Redesigning a Minibinder Against an RNA 2',3'-Cyclic Phosphodiesterase

The target is an RNA 2',3'-cyclic phosphodiesterase from Bacteroidota.

Target sequence: MKRTFIAIPVAVSSEFYNFLSLLKEQLKGEAINWVDPSNLHLTVKFLGDTPDHLIAPVARLLGNTVSGFSQEQGWLRGLDYFSYKGNPSVLFARLEGLLLPEKIAAVLDAGLEELGFPMETRKFNAHLTLARIKFQKDKRGFSRLTDRYKEREIQPVSLEKVVFFESLLFPDGPVYKPITIVPLTSK

Starting binder sequence: NDEEEALEMLESLVKRVKEGENGKTASEIREFFAKYFFDDEEEIDAVRKFTDDEVLRLFKRYFLK

Predicted structure:
Amino acid sequence: MKRTFIAIPVAVSSEFYNFLSLLKEQLKGEAINWVDPSNLHLTVKFLGDTPDHLIAPVARLLGNTVSGFSQEQGWLRGLDYFSYKGNPSVLFARLEGLLLPEKIAAVLDAGLEELGFPMETRKFNAHLTLARIKFQKDKRGFSRLTDRYKEREIQPVSLEKVVFFESLLFPDGPVYKPITIVPLTSK
Amino acid sequence: NDEEEALEMLESLVKRVKEGENGKTASEIREFFAKYFFDDEEEIDAVRKFTDDEVLRLFKRYFLK
């Protein structure tokens, strides 16, 4: 078994690194699981527990799917959060101007269902997860933060490849190990 | 409640790690990670298999930088 997901890596600027450090200071003292900036990505499909015999079939499906799609440009703009049972749980930056991730996800879902992975039933939401939290000391901290930055223009982004990742936790933090890297073609 | 327990435990652990305490600190950090911080069973299983030094290193990475 490997814990796996399919995602588009998102390169961020040094200015965004500084912005993340600012956010971390404003939320210091909370039990927040911050994503390392080198691991920032747009999730296309989370697979979770993946039997070893399905690794090669998923990799082939990804290669076949992605070959039909081209590079796309978009924007990181604004912060927001998702809630679970009324409590903020995921802090994210919005990804705007992108059509490709939803299209790729839809094609992959059909093939992944044939391999035994559940189809996604929720509407696709292109976003860049920055942090997760289960409990918070300041109940309004996330909403004040996201209200302050909800219209912040952050940076352009380029979608250049789709990657099948293994997710591993080491003492130095999570590592996303590429199983297969599939470049998107230029138009 | 779980929220008050999680934050109280985190505050205590941060103080003890900063002070260099080593007694049962690593085992309590494993419990904190498993119960309050990670949701995924594979991450929880990984943390439970870490040595004392490894779990302290992960804790410092998240909370003491």
């Amino acid at each position: 078994m490997k814990r796996t997901f399919i995602a588009i890596p998102v390169a961020v600027s040094s200015e965004f690194y500084n912005f993340l450090s600012l956010l971390k200071e404003q939320l210091k003292g909370e039990a927040i699981n911050w994503v390392d900036p080198s691991n920032l990505h747009l999730t296309v499909k989370f697979l979770g527990d993946t039997p070893d015999h399905l690794i090669a079939p998923v990799a082939r499906l990804l290669g076949n799917t992605v070959s039909g799609f081209s590079q796309e440009q978009g924007w990181l703009r604004g912060l927001d959060y998702f809630s679970y049972k009324g409590n903020p749980s995921v802090l994210f930056a919005r990804l705007e101007g992108l059509l490709l991730p939803e299209k790729i996800a839809a094609v992959l879902d059909a093939g992944l269902e044939e391999l035994g992975f559940p189809m996604e039933t929720r509407k696709f939401n292109a976003h860049l997860t920055l942090a997760r939290i289960k409990f918070q000391k300041d109940k309004r901290g996330f909403s004040r933060l996201t209200d302050r930055y909800k219209e912040r223009e952050i940076q352009p982004v380029s979608l250049e490849k789709v990657v099948f990742f293994e997710s591993l936790l080491f003492p130095d933090g999570p590592v996303y190990k590429p199983i297969t890297i599939v470049p998107l073609t230029s138009k | 409640n779980d929220e008050e327990e999680a934050l109280e435990m985190l505050e205590s652990l941060v103080k003890r790690v900063k002070e260099g305490e080593n007694g049962k600190t690593a085992s309590e950090i494993r419990e904190f990670f498993a119960k309050y911080f990670f949701d995924d069973e594979e991450e929880i299983d990984a943390v439970r298999k870490f040595t004392d030094d490894e779990v302290l290193r992960l804790f410092k990475r998240y909370f003491l930088k």

All structures here are computed, and every effect on binding is a prediction drawn from them rather than a measurement.

Round 1 introduces Phe37→Leu, Phe50→Leu and Glu54→Asp into the starting binder, the first template. Predicted binding is greatly reduced. In the template, Phe37 of helix 2 rests against target Ala31, Ile32 and Asn33. Phe50, in a loop, covers target Leu169, Phe170 and Pro171, and Glu54 of helix 4 also meets Pro171. The variant cannot be placed reliably on the target. Removing aromatic rings from two separate patches may cost too much buried surface, though the mutations cannot be judged individually.

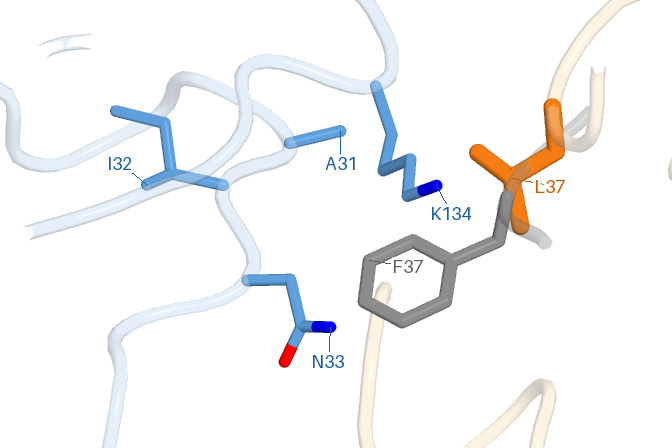
Phe37→Leu beside target Ala31, Ile32, Asn33 and Lys134, with the old side chain in gray, the new one in orange and target residues in blue. Each close-up shows one of several predicted models, with close polar atoms joined by dashes; some don't hold up in repeat predictions, and the text doesn't count them.

Round 2 makes the single mutation Phe37→Trp, which is predicted to strengthen binding. Tryptophan keeps the contacts with target Ala31, Ile32 and Asn33, extends to Lys134 and Phe135, and forms a backbone hydrogen bond with Lys134. Elsewhere, binder Glu3 gains a hydrogen bond to the backbone of target Gln136, while binder Leu10 leaves target Ala31 and binder Tyr62 loses its hydrogen bond to target Asn33. The larger ring probably helps by bridging two stretches of the target chain. This variant becomes the template.

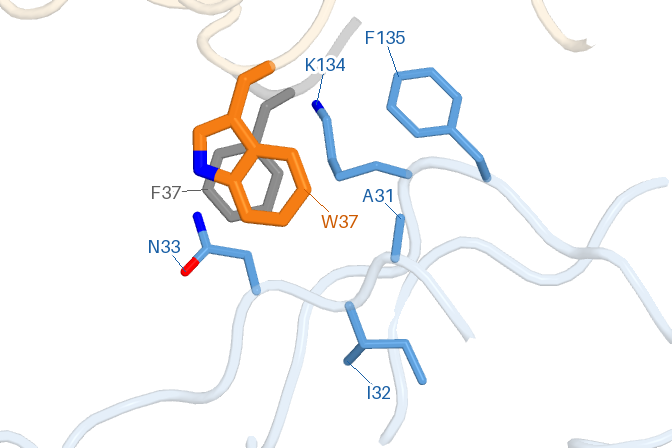
Phe37→Trp with target Ala31, Ile32, Asn33, Lys134 and Phe135.

Round 3 tests Asp39→Thr, in the loop after helix 2. The mutation is predicted to weaken binding. Asp39 forms a salt bridge with target Lys134, whereas the uncharged threonine only grazes that lysine. The lost charge pair is the likely cause, and the template keeps Asp39.

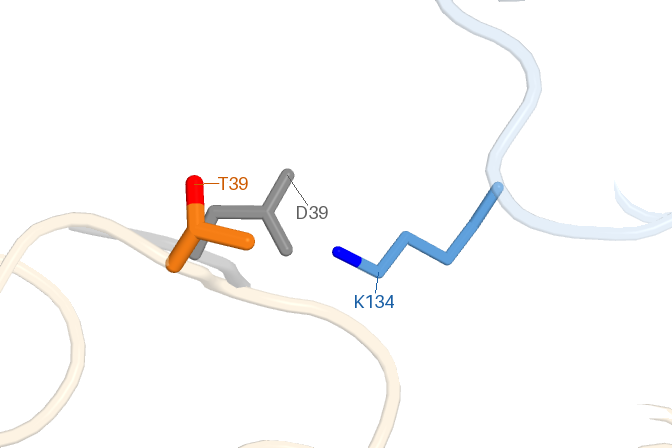
Asp39→Thr next to target Lys134.

Round 4 combines Glu42→Arg, Phe50→Tyr and Tyr62→Lys. Predicted binding falls sharply, and the template stands. Glu42 of helix 3 lies near the like-charged target Asp49, so arginine might seem a natural fit. However, the variant also adds a hydroxyl to the ring covering target Leu169, Phe170 and Pro171, and removes the helix 4 ring that lies against target Asn33. No dependable bound structure emerges to show which change does the harm.

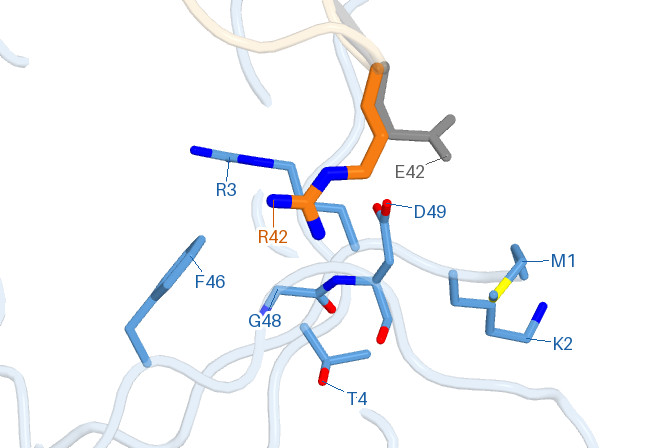
Glu42→Arg, overlaid on the template's pose, with target residues including Arg3 and Asp49.

Round 5 brings together Tyr36→Phe, Phe38→Leu and Tyr62→Ile. The set is predicted to weaken binding and is not kept. Phe36 in helix 2 still meets target Phe135, and Leu38 in the following loop still meets target Leu169. Ile62, however, only brushes target Ile32 and Asn33, where tyrosine sat against Asn33. Binder Trp37 also loses target Ile32, and binder Glu3 loses its hydrogen bond. New contacts, from binder Glu43 to target Arg3 and binder Phe63 to target Ala31, apparently do not compensate. Thinner packing around position 62 is one plausible cause.

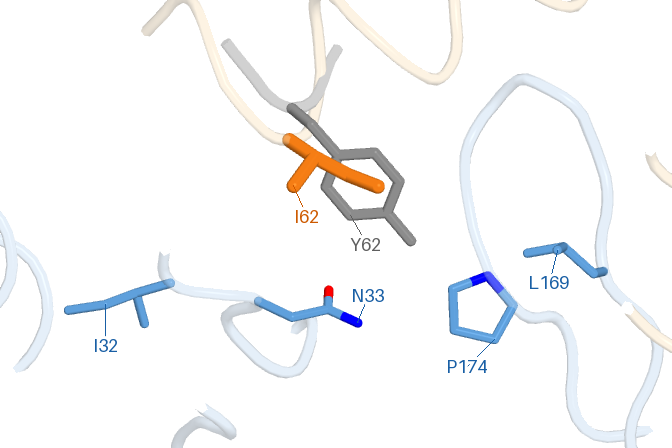
Tyr62→Ile with target Ile32, Asn33, Leu169 and Pro174.

In round 6 the mutations are Ala6→Thr, Glu42→Lys and Leu58→Lys. Together they are predicted to weaken binding severely, so the template is retained. Ala6 of helix 1 sits against target Phe135, and Glu42 is near target Asp49. Leu58 of helix 4 lies against target Pro171, and their backbones share a hydrogen bond. The variant's placement is too uncertain to give new contacts. Threonine could crowd the phenylalanine, and a charged lysine could be ill suited to the proline's nonpolar ring, but neither idea is tested alone.

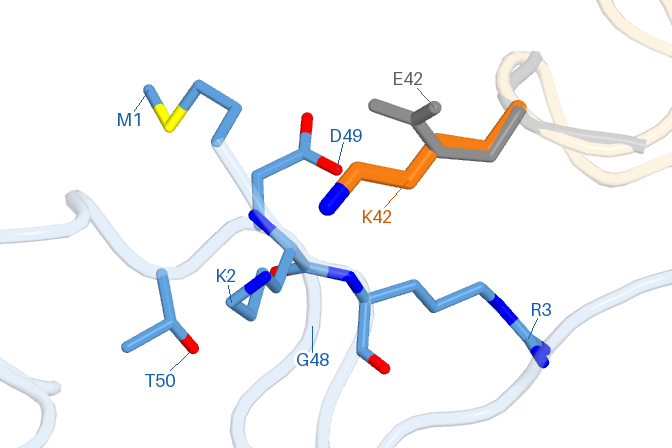
Glu42→Lys, overlaid on the template's pose, with target residues including Lys2, Arg3 and Asp49.

Round 7 changes only Tyr62→Val. Predicted binding is greatly reduced, and Tyr62 stays. The tyrosine lies against target Asn33, while valine makes no lasting contact with the target. Along with the marginal contact of isoleucine in round 5, this suggests that short, branched side chains lack the reach needed here. Valine is also a weak helix former, so the end of helix 4 may suffer as well.

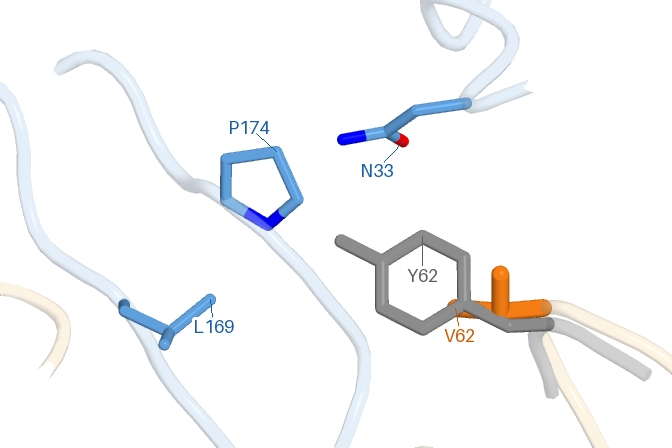
Tyr62→Val with target Asn33, Leu169 and Pro174.

Round 8 tries Asp40→Glu, in the loop leading into helix 3. Predicted binding is essentially unchanged. Both acids lie against target Arg3 and form a salt bridge with it, so the position appears to tolerate an extra methylene when the charge is preserved. The template keeps Asp40.

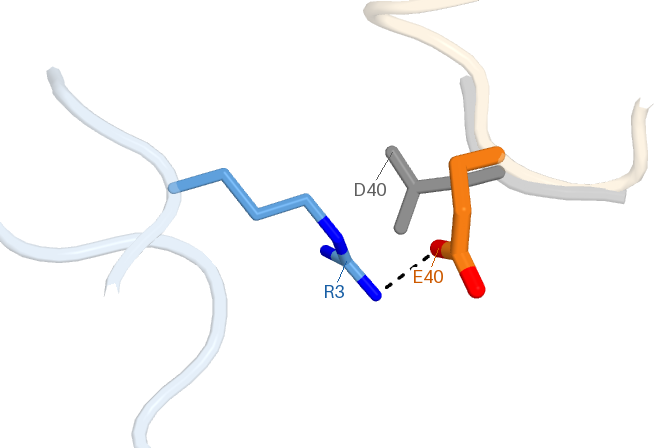
Asp40→Glu next to target Arg3.

Round 9 applies Tyr36→Asn, Phe38→Tyr and Phe50→His. These mutations are predicted to weaken binding greatly and are set aside. The original rings cover largely nonpolar target surface: Tyr36 meets Phe135, Phe38 meets Leu169, and Phe50 spans Leu169, Phe170 and Pro171. The variant has no trustworthy position on the target. Each replacement is more polar, and burying polar groups without hydrogen-bonding partners is costly, which may explain the combined effect.

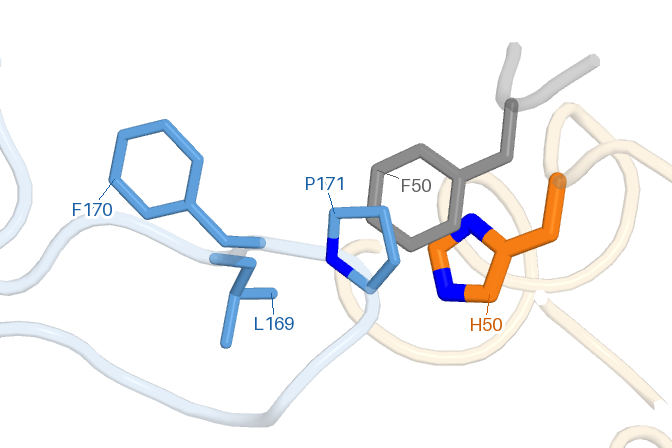
Phe50→His with target Leu169, Phe170 and Pro171.

Round 10 pairs Ala46→Leu in helix 3 with Leu58→Ala and Tyr62→Ser in helix 4. The result is a large drop in predicted binding, and the template remains. Ala46 only skims target Leu169, so a leucine might add contact there. The other mutations, though, strip away side chains that meet target Pro171 and Asn33. The modelled complex is too uncertain to reveal what Leu46 does. Round 7 makes the loss of Tyr62 a reasonable suspect.

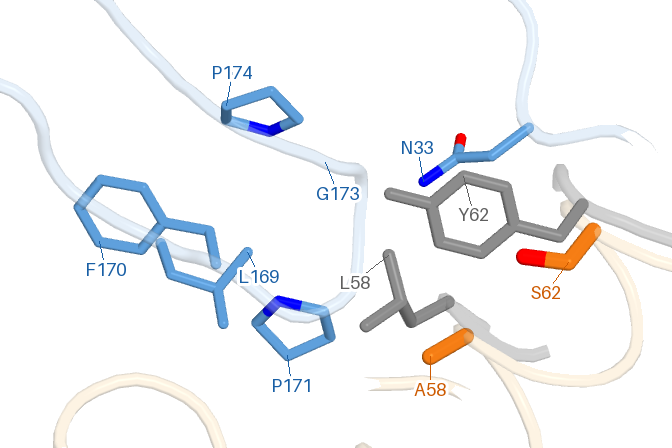
Leu58→Ala and Tyr62→Ser with target Asn33, Leu169, Phe170, Pro171, Gly173 and Pro174.

Round 11 introduces Glu42→Arg, Glu54→Asp and Arg57→Met. Predicted binding is much reduced, and none is kept. Arg42 turns the like-charge encounter with target Asp49 into a salt bridge, and Asp54 still meets target Pro171. In helix 4, Met57 gives up the arginine's salt bridge to target Asp172 and simply lies against Pro171 and Asp172. Trading one salt bridge for another does not explain so large a loss. Arg42 may be repelled by nearby target Arg3, or the charge at 57 may matter more; an attractive new contact does not guarantee a better design.

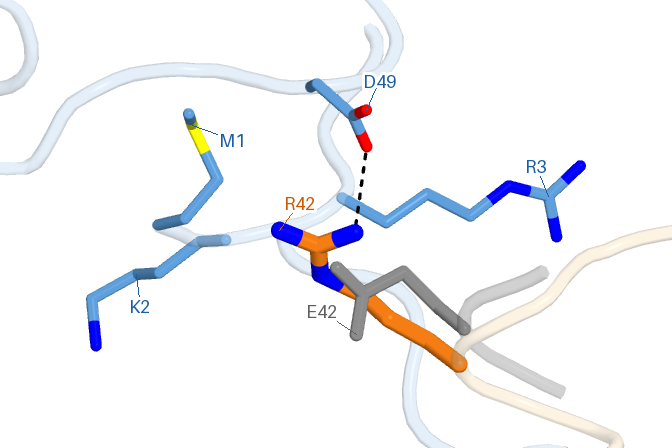
Glu42→Arg with target Met1, Lys2, Arg3 and Asp49.

Round 12 makes the mutations Glu3→Pro, Glu43→Asp and Arg57→Lys. The combination is predicted to strengthen binding and becomes the template. Near the start of helix 1, Glu3 had a contact with target Phe135, a hydrogen bond to Gln136 and a salt bridge with Lys139, whereas proline makes only glancing contact with Phe135 and Gln136. Asp43 in helix 3 stays against target Leu169. Lys57 preserves the salt bridge with target Asp172 and adds contact with Pro171. These contacts do not clearly account for the gain. Proline is often comfortable in the first turn of a helix and might steady the binder itself.

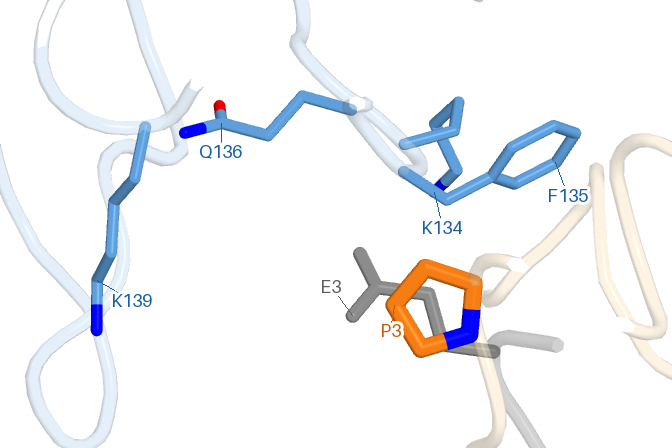
Glu3→Pro with target Lys134, Phe135, Gln136 and Lys139.

Round 13 is the reversion Lys57→Arg, and it leaves predicted binding about the same. Arginine keeps the salt bridge with target Asp172 but loses the contact with Pro171, and binder Ala46 slips away from target Leu169. Either positive residue seems to serve, so the gain in round 12 probably comes from Pro3, Asp43 or both. Lys57 stays in the template.

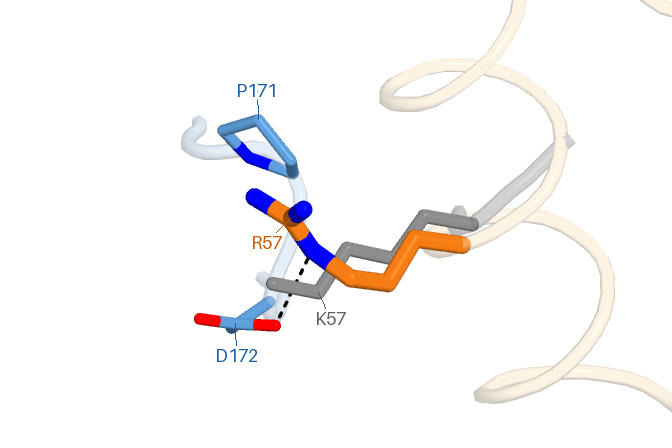
Lys57→Arg with target Pro171 and Asp172.

Round 14 is another reversion, Trp37→Phe. This mutation is predicted to weaken binding. Phenylalanine still meets target Ala31, Ile32 and Asn33, but loses Lys134, Phe135 and the backbone hydrogen bond. Binder Phe32 also parts from target Phe135. Binder Lys35 picks up a backbone hydrogen bond with target Lys134, and binder Leu7 and Leu10 reach target Glu30 and Ala31, respectively, but these gains seem insufficient. The larger ring is thus favored in two different templates, and Trp37 is retained.

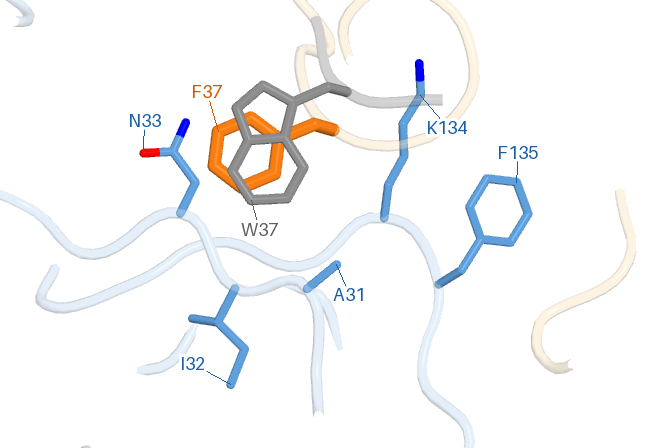
Trp37→Phe with target Ala31, Ile32, Asn33, Lys134 and Phe135.

Round 15 combines Leu7→Met, Glu42→Asp and Arg61→Tyr. Predicted binding is improved, and the variant becomes the template. Met7 in helix 1 meets target Phe135 and Lys137, as leucine did. The shorter Asp42 withdraws from target Arg3 but remains near Asp49. In helix 4, Arg61 had a salt bridge with target Asp36 and a hydrogen bond to the backbone of Asp172. Tyr61 gives up both, keeps contact with target Asp172 and Gly173, and extends to Pro174. Binder Lys57 and Tyr62 also settle against target Asp172 and Asn33, respectively. A flat ring may suit this glycine- and proline-containing stretch, although Tyr61 is not tested alone.

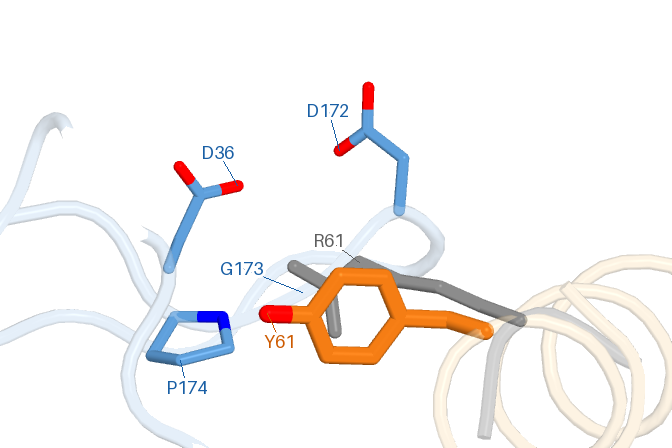
Arg61→Tyr with target Asp36, Asp172, Gly173 and Pro174.

Round 16 tests Ala34→Ile, Lys49→Arg and Glu54→Gln. There is no appreciable change in predicted binding, so the template is kept. Positions 34 in helix 2 and 49 in helix 3 have no persistent target contact before or after. Gln54 meets target Pro171 just as glutamate does, suggesting that this contact does not need a charge.

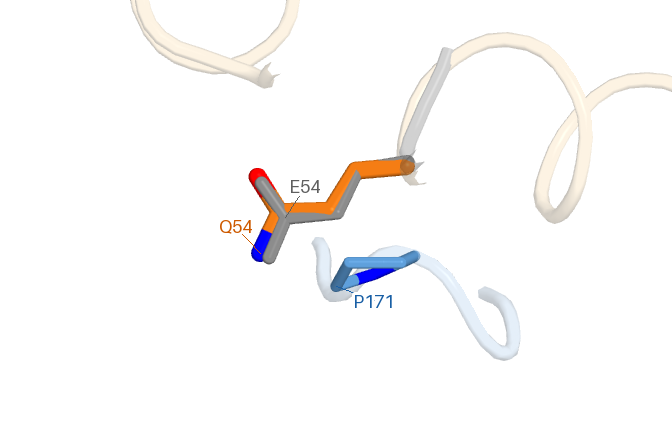
Glu54→Gln next to target Pro171.

The best design is the template from round 15, which carries Glu3→Pro, Leu7→Met, Phe37→Trp, Glu42→Asp, Glu43→Asp, Arg57→Lys and Arg61→Tyr. Its interface is modelled with confidence, and its predicted binding is greatly improved over that of the starting binder.

Final binder sequence: NDPEEAMEMLESLVKRVKEGENGKTASEIREFFAKYWFDDEDDIDAVRKFTDDEVLKLFKYYFLK

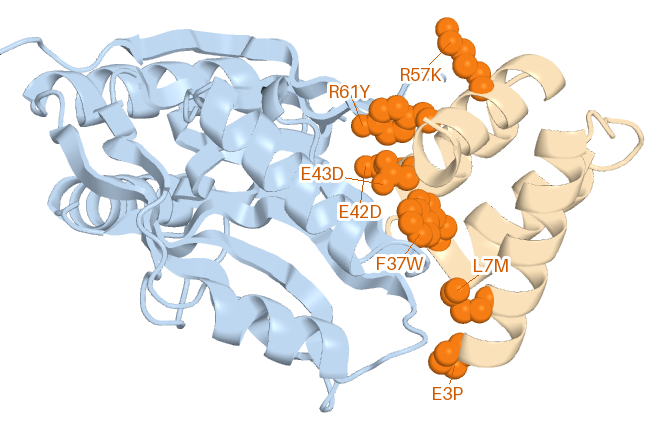
The final complex, with the target in pale blue, the binder in pale orange and side chains that differ from the start as orange spheres.

For this target, the predictions favor large aromatic residues at two binder positions in particular: tryptophan at 37, reaching from target Ala31 and Asn33 to Lys134, and tyrosine at 62, against target Asn33. Binder Ala6, Met7, Phe32 and Tyr36 cluster around target Phe135. Binder Phe38, Phe50, Leu58 and Tyr61 cover the target stretch from Leu169 to Pro174. The apparent preference for nonpolar or aromatic side chains on these two surfaces rests on the modelled contacts and on combined mutations.

Among the binder's charged positions, the predictions favor aspartate at 39 for target Lys134, and accept either acid at 40 for target Arg3 and either lysine or arginine at 57 near target Asp172. They argue against shrinking residue 37 or 62 and against removing the charge at 39. Less certainly, they disfavor replacing Phe50 or Leu58, or placing a positive charge at 42, since those changes appear only alongside other mutations.